Design review of a minibinder against a TerB family tellurite resistance protein

The target is a TerB family tellurite resistance protein from Flavobacteriales, or possibly one domain of it.

Target sequence: MEEKELTIRDVIYRDMDAMIMAKLKNDGKISIDDLIDIASYLAAGLFRKRWQQKGELTDGEVNVVLGNIGDFCHEHFGENFTQNDYDKIVKISKLLLQKPTFDDDSQSFFEDILKK

The site combines the target's N-terminal loop with a helical surface of mixed charged and nonpolar side chains. The binder has 75 residues.

Starting sequence: PLRITAEEILEILREEFGDSPGYARLVEIVREMRDGGESVLAIQRAVPRELVASPDFTAQDVFAFRDATDDAIFR

Nothing here is measured: all structures and outcomes are computed predictions.

At the start, binder Leu2 pairs its backbone with target Leu6. Binder helix 3 runs along target Arg14, Asp17, Met21 and Lys25, while helix 4 meets target Asp15, Met19, Ala22, Lys49 and Phe110. Each variant is compared with the parent sequence, the best design up to that point.

S54N is predicted to tighten the binder's hold on the target. Both serine and asparagine at this loop position hydrogen-bond through the backbone to target Lys25. Elsewhere, binder Arg3 gains a salt bridge to target Glu2, and binder Phe74 reaches target Arg50. The local contact does not explain the gain. S54N is carried forward.

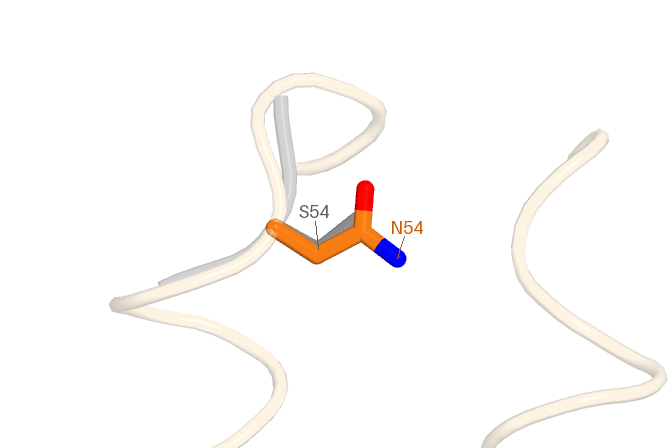
S54N, with no target residue near enough to draw; close-ups show the old side chain in gray, the new in orange and any target residues in blue. These views use one predicted model apiece and draw its polar contacts as dashes; the text goes by what most predictions agree on, which may be fewer bonds.

If we introduce E8D+R66M, we can expect tighter binding. Binder position 8, in helix 1, has no lasting target contact either way. In helix 4, Met66 still touches target Asp15 but lacks the arginine's salt bridge to it and its contact with target Met19. The pose shifts, bringing binder Ile4, Val40 and Leu41 against target Lys4. Neither change is tested alone, and both join the parent sequence.

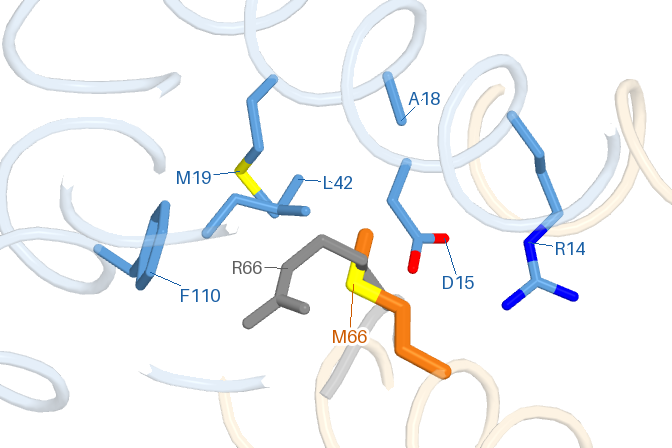
R66M among target Arg14, Asp15, Met19 and Leu42.

Introduced into this binder, D70N is a predicted setback for binding. Asp70, in helix 4, rests against target Lys49. Asparagine keeps that contact and adds hydrogen bonds to target Arg14 and Asp15, but the binder moves and its Ile4 loses backbone pairing with target Lys4. A negative charge may suit this basic neighborhood better than extra hydrogen bonds do.

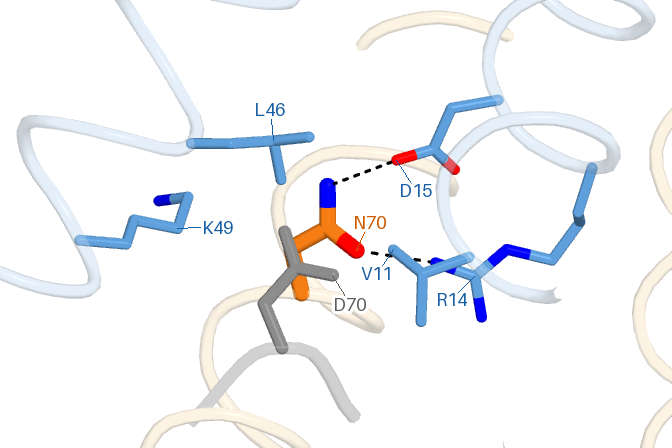
D70N with target Arg14, Asp15 and Lys49.

My read on the prediction for V40S is a large loss in affinity. Val40, in helix 3, leans on target Lys4, whereas the smaller, polar serine finds no stable partner. The backbone bond from binder Ile4 to that lysine also goes, suggesting that valine helps hold the target's loop in this pose.

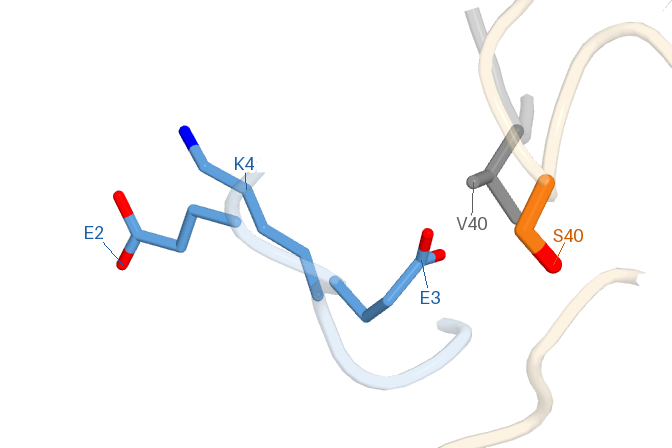
V40S beside target Glu2, Glu3 and Lys4.

Per the model, R45K+D71P probably lowers affinity sharply. Arg45, in helix 3, lies against target Arg14 and forms a salt bridge with target Asp17, and lysine keeps neither contact. Binder position 71 only grazes the target before and after, though proline could distort helix 4. The pose shifts, and either change could be responsible.

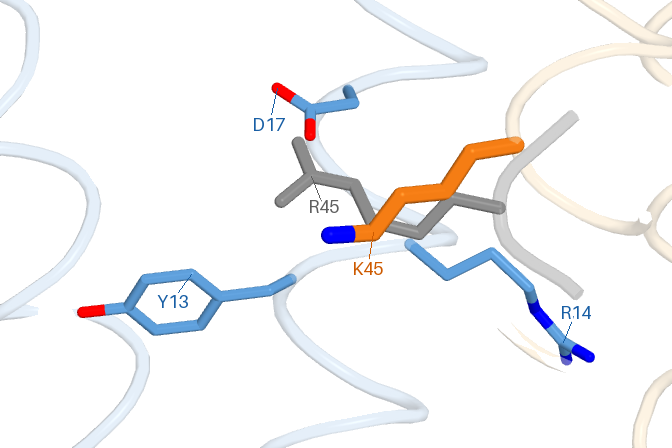
R45K with target Tyr13, Arg14 and Asp17.

With P48K+A59G, the binder is expected to bind far less avidly. In helix 3, Lys48 trades proline's contact with target Arg14 for a salt bridge to target Asp17 and packing against target Ala18. Gly59, like the alanine, only brushes the target, and it may destabilize helix 4. The binder moves, and the two effects cannot be separated.

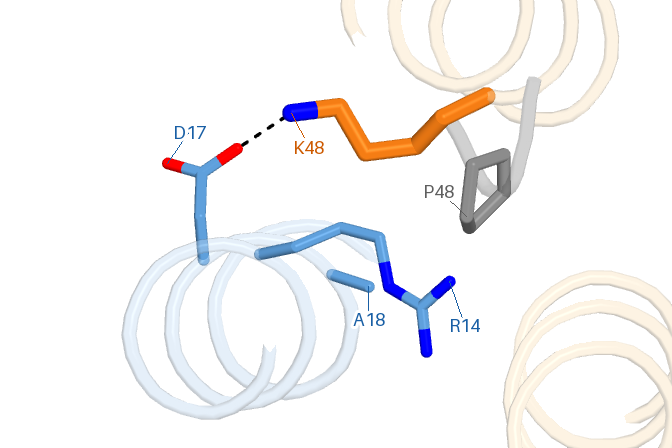
P48K with target Arg14, Asp17 and Ala18.

P48D leaves the modelled hold tighter than that of the parent sequence. Where proline simply touches target Arg14, aspartate forms a salt bridge with it, a plausible source of the gain. The pose shifts: binder Leu2 meets target Ile8, and binder Val52 makes a backbone hydrogen bond to target Lys25. The contacts with target Lys4 disappear, including that of binder Val40, so they seem dispensable in this arrangement. P48D is carried forward.

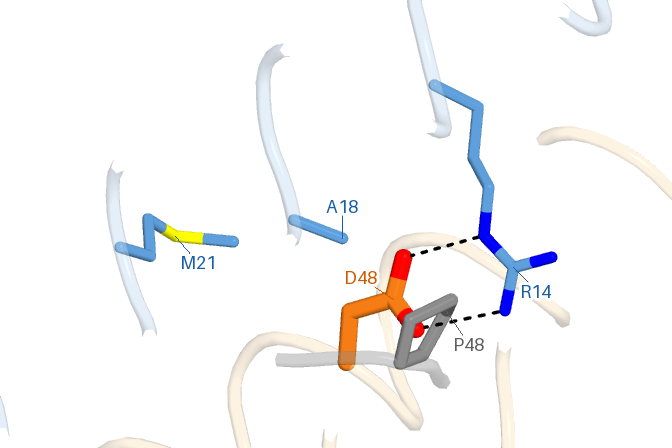
P48D with target Arg14, Ala18 and Met21.

If we introduce D70F, the prediction is much looser binding. Binder Asp70 sits against target Lys49 and near the like charge of target Asp15. With phenylalanine, the binder cannot be placed reliably, so there are no new contacts to interpret. A bulky, uncharged ring may fit this polar spot poorly.

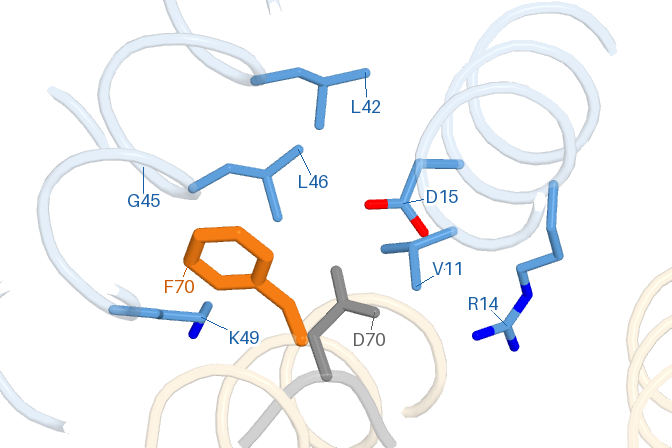
D70F laid onto the parent's pose, near target Val11, Arg14, Asp15, Leu46 and Lys49.

In this binder, R3K is computed to be neutral for binding. Either side chain in the binder's N-terminal loop lies against target Glu5, consistent with one long, basic residue standing in for another. The parent sequence keeps Arg3.

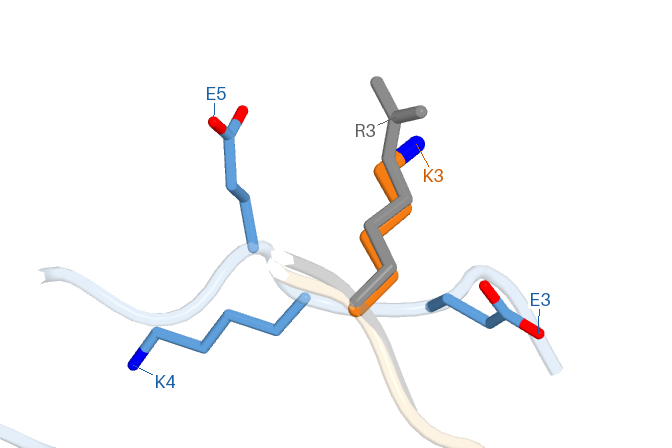
R3K beside target Glu3, Lys4 and Glu5.

For R45V, I read the model as showing a probable loss in affinity. Valine lacks the charge and reach for the arginine's salt bridge to target Asp17, and it only skims target Arg14. Contacts along binder helix 4 also rearrange. This single change supports the inference that binder Arg45 contributes through its length and charge.

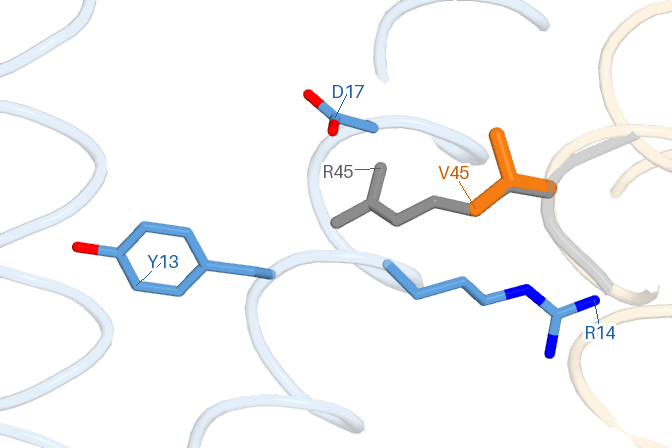
R45V with target Tyr13, Arg14 and Asp17.

According to the model, A59N probably cuts affinity substantially. In the current parent, Ala59 of helix 4 nestles against target Ala22, Asn26 and Leu114. Asparagine instead hydrogen-bonds to the backbone of target Leu114 and Lys115. The pose shifts, and binder Ile4 replaces Leu2 as the partner of target Leu6. The larger, polar side chain may not fit where alanine sits.

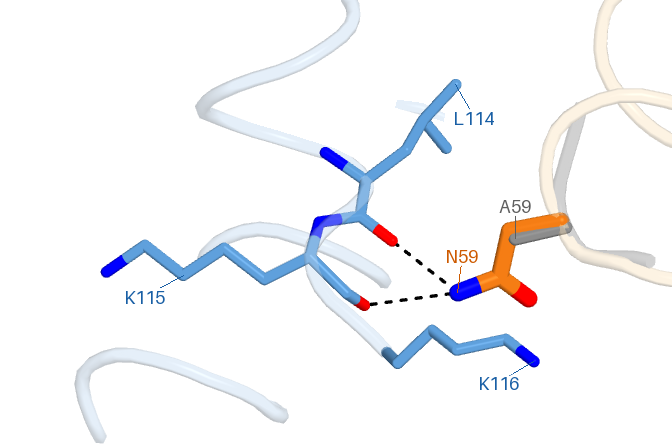
A59N with target Leu114, Lys115 and Lys116, the old binder laid onto the new pose.

With R45L+F63L, the modelled binder may well bind far less avidly. Leu45 still touches target Arg14 but cannot form the salt bridge to target Asp17. In helix 4, Leu63 keeps the phenylalanine's contact with target Phe110 while exchanging target Met19 for Leu114. Binder Arg49 picks up target Asp17 in the shifted pose, apparently without compensating. The share due to F63L is unknown.

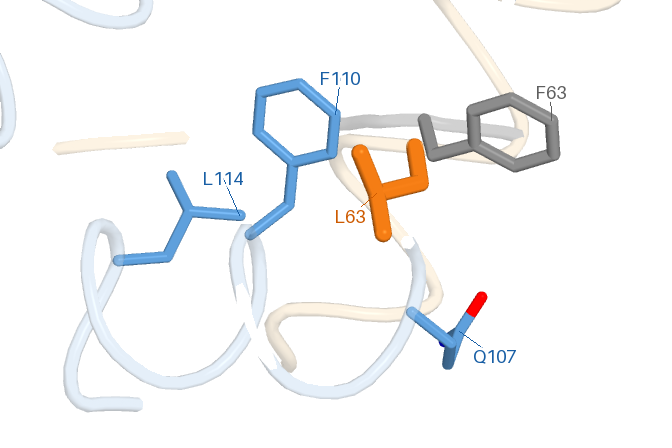
F63L with target Gln107, Phe110 and Leu114, the old binder laid onto the new pose.

E7R leaves the predicted hold about as it was. Neither glutamate nor arginine at this helix 1 position engages the target consistently, which probably explains why reversing the charge matters so little. The change is not kept.

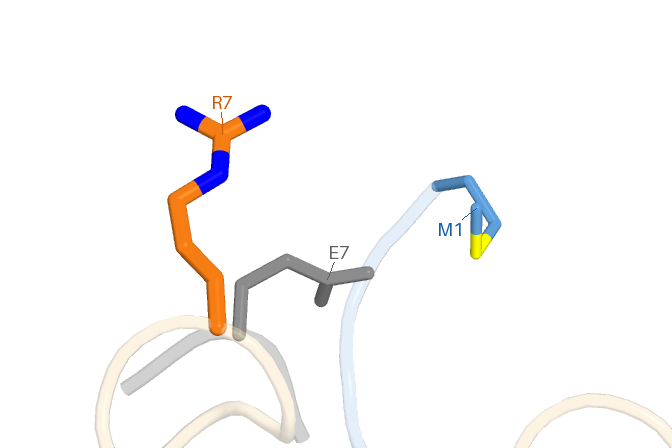
E7R with target Met1.

If we introduce D67E, we should see steady binding in the model. Both acids form a salt bridge from helix 4 to target Lys49, whose flexible side chain can presumably accommodate the extra methylene. Asp67 stays in the parent sequence.

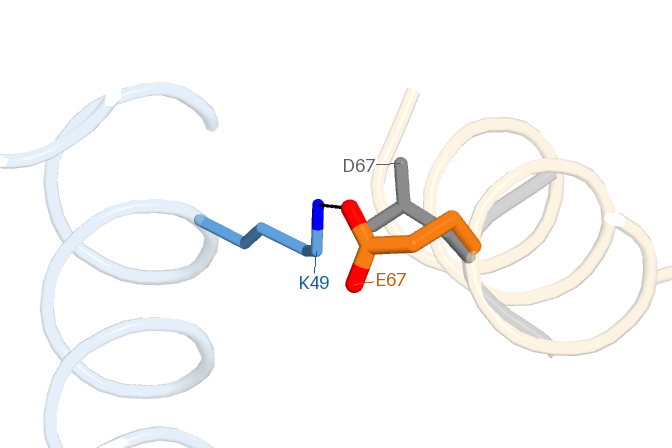
D67E with target Lys49.

Introduced here, A59W is a large setback for predicted binding. Tryptophan gives up the alanine's place against target Ala22, Asn26 and Leu114 and rests on target Lys25. The binder moves, and its Ile4 again takes over from Leu2 in pairing with target Leu6. Together with A59N, this suggests that the space around binder position 59 suits only a small side chain.

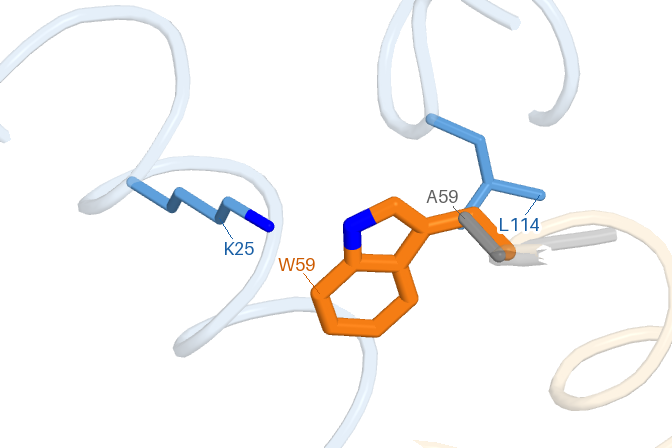
A59W with target Lys25 and Leu114, the old binder laid onto the new pose.

My read on D70T is probably a large loss in computed affinity. Threonine removes the like charge near target Asp15, keeps contact with target Lys49, touches target Val11 and hydrogen-bonds to target Arg14. However, binder Asp48 now approaches target Asp15, and binder Leu2 loses its backbone pairing. Asparagine, phenylalanine and threonine all fare worse than binder Asp70, suggesting that its charge helps on balance.

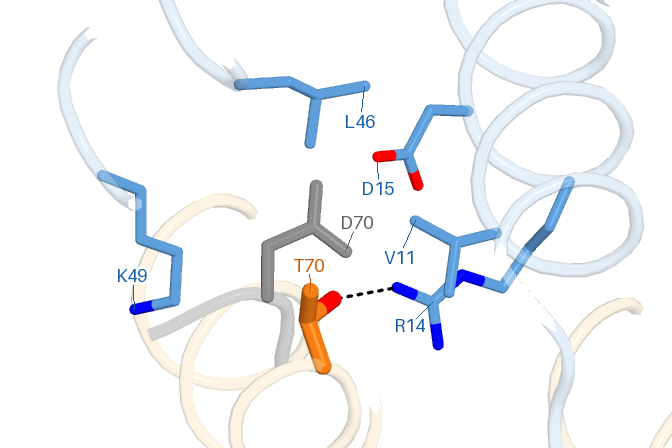
D70T with target Val11, Arg14, Asp15 and Lys49.

Per the model, D48N+V62Y probably lowers affinity a great deal. Binder Asn48 touches target Arg14 but has no charge to sustain the salt bridge. In helix 4, Tyr62 keeps the valine's contacts with target Ala18 and Met19 while trading target Ala22 for Leu114. The pose shifts, and binder Leu2 lets go of target Leu6 and Ile8. The lost charge, the added bulk or both could be the cause.

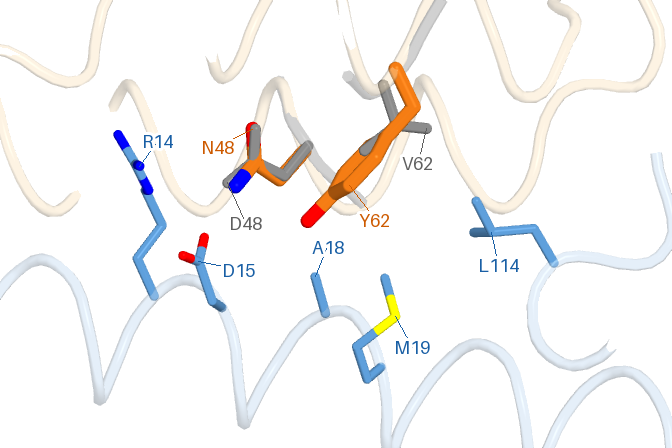
D48N+V62Y with target Arg14, Ala18, Met19 and Leu114, the old binder laid onto the new pose.

With L51K, the binder is expected to bind much less avidly. Leu51, in helix 3, only grazes target Lys25, and lysine finds no lasting partner. Binder Gln60 also loses contact with target Leu114, as does binder Val62 with target Met19. These contacts hardly explain so large a loss, though repulsion from target Lys25 or poorer packing within the binder might contribute.

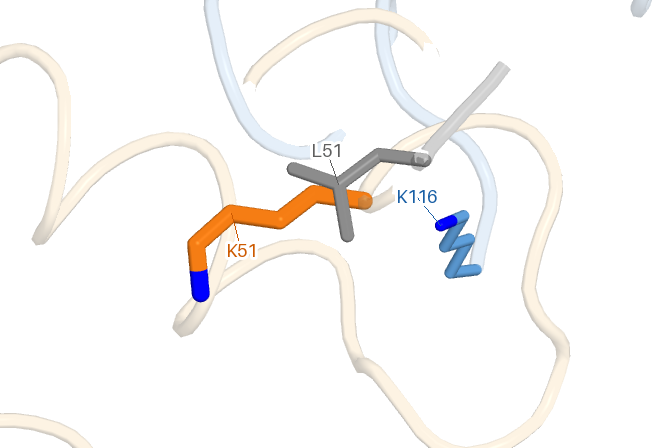
L51K with target Lys116.

The best design overall carries E8D+P48D+S54N+R66M. It is predicted to bind far better than the starting design, and its interface is modelled with confidence.

Final sequence: PLRITAEDILEILREEFGDSPGYARLVEIVREMRDGGESVLAIQRAVDRELVANPDFTAQDVFAFMDATDDAIFR

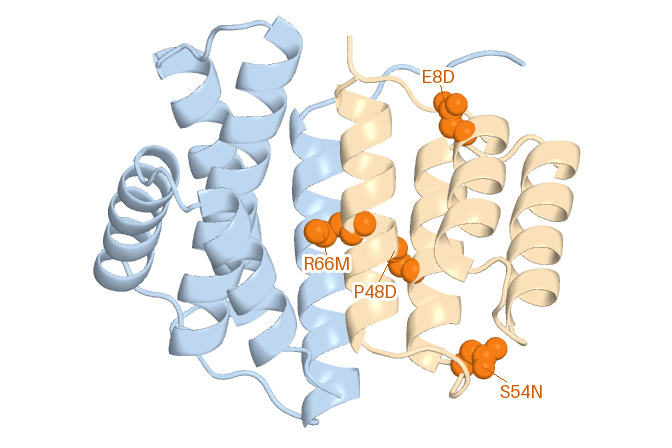
The final complex, with the target in pale blue, the binder in pale orange and the side chains changed by E8D+P48D+S54N+R66M as orange spheres.

The predictions favor a binder that matches the target's charges. In helix 3, that means an acid at position 48 for target Arg14 and an arginine at 45 for target Asp17. In helix 4, acids at 67 and 71 pair with target Lys49, with aspartate or glutamate serving at 67, and aspartate is preferred at 70 despite nearby target Asp15. Nonpolar contacts fill in around these: a small alanine at binder position 59, Val62, Phe63 and Met66 around target Met19, and binder Phe74 against target Ile8 and Leu46. Backbone hydrogen bonds secure the edges, from binder Leu2 to target Leu6 and from binder Val52, Asn54 and Phe57 to target Lys25.

The predictions argue against larger side chains at binder position 59, uncharged ones at 70, replacing Arg45, lysine at 51 and, at least in the pose that engages target Lys4, serine at 40. Lysine at 3 and arginine at 7 are tolerated. New hydrogen bonds alone are a poor guide, since D70N, D70T and A59N each add them, yet all disturb the pairing with the target's N-terminal loop and lose predicted affinity.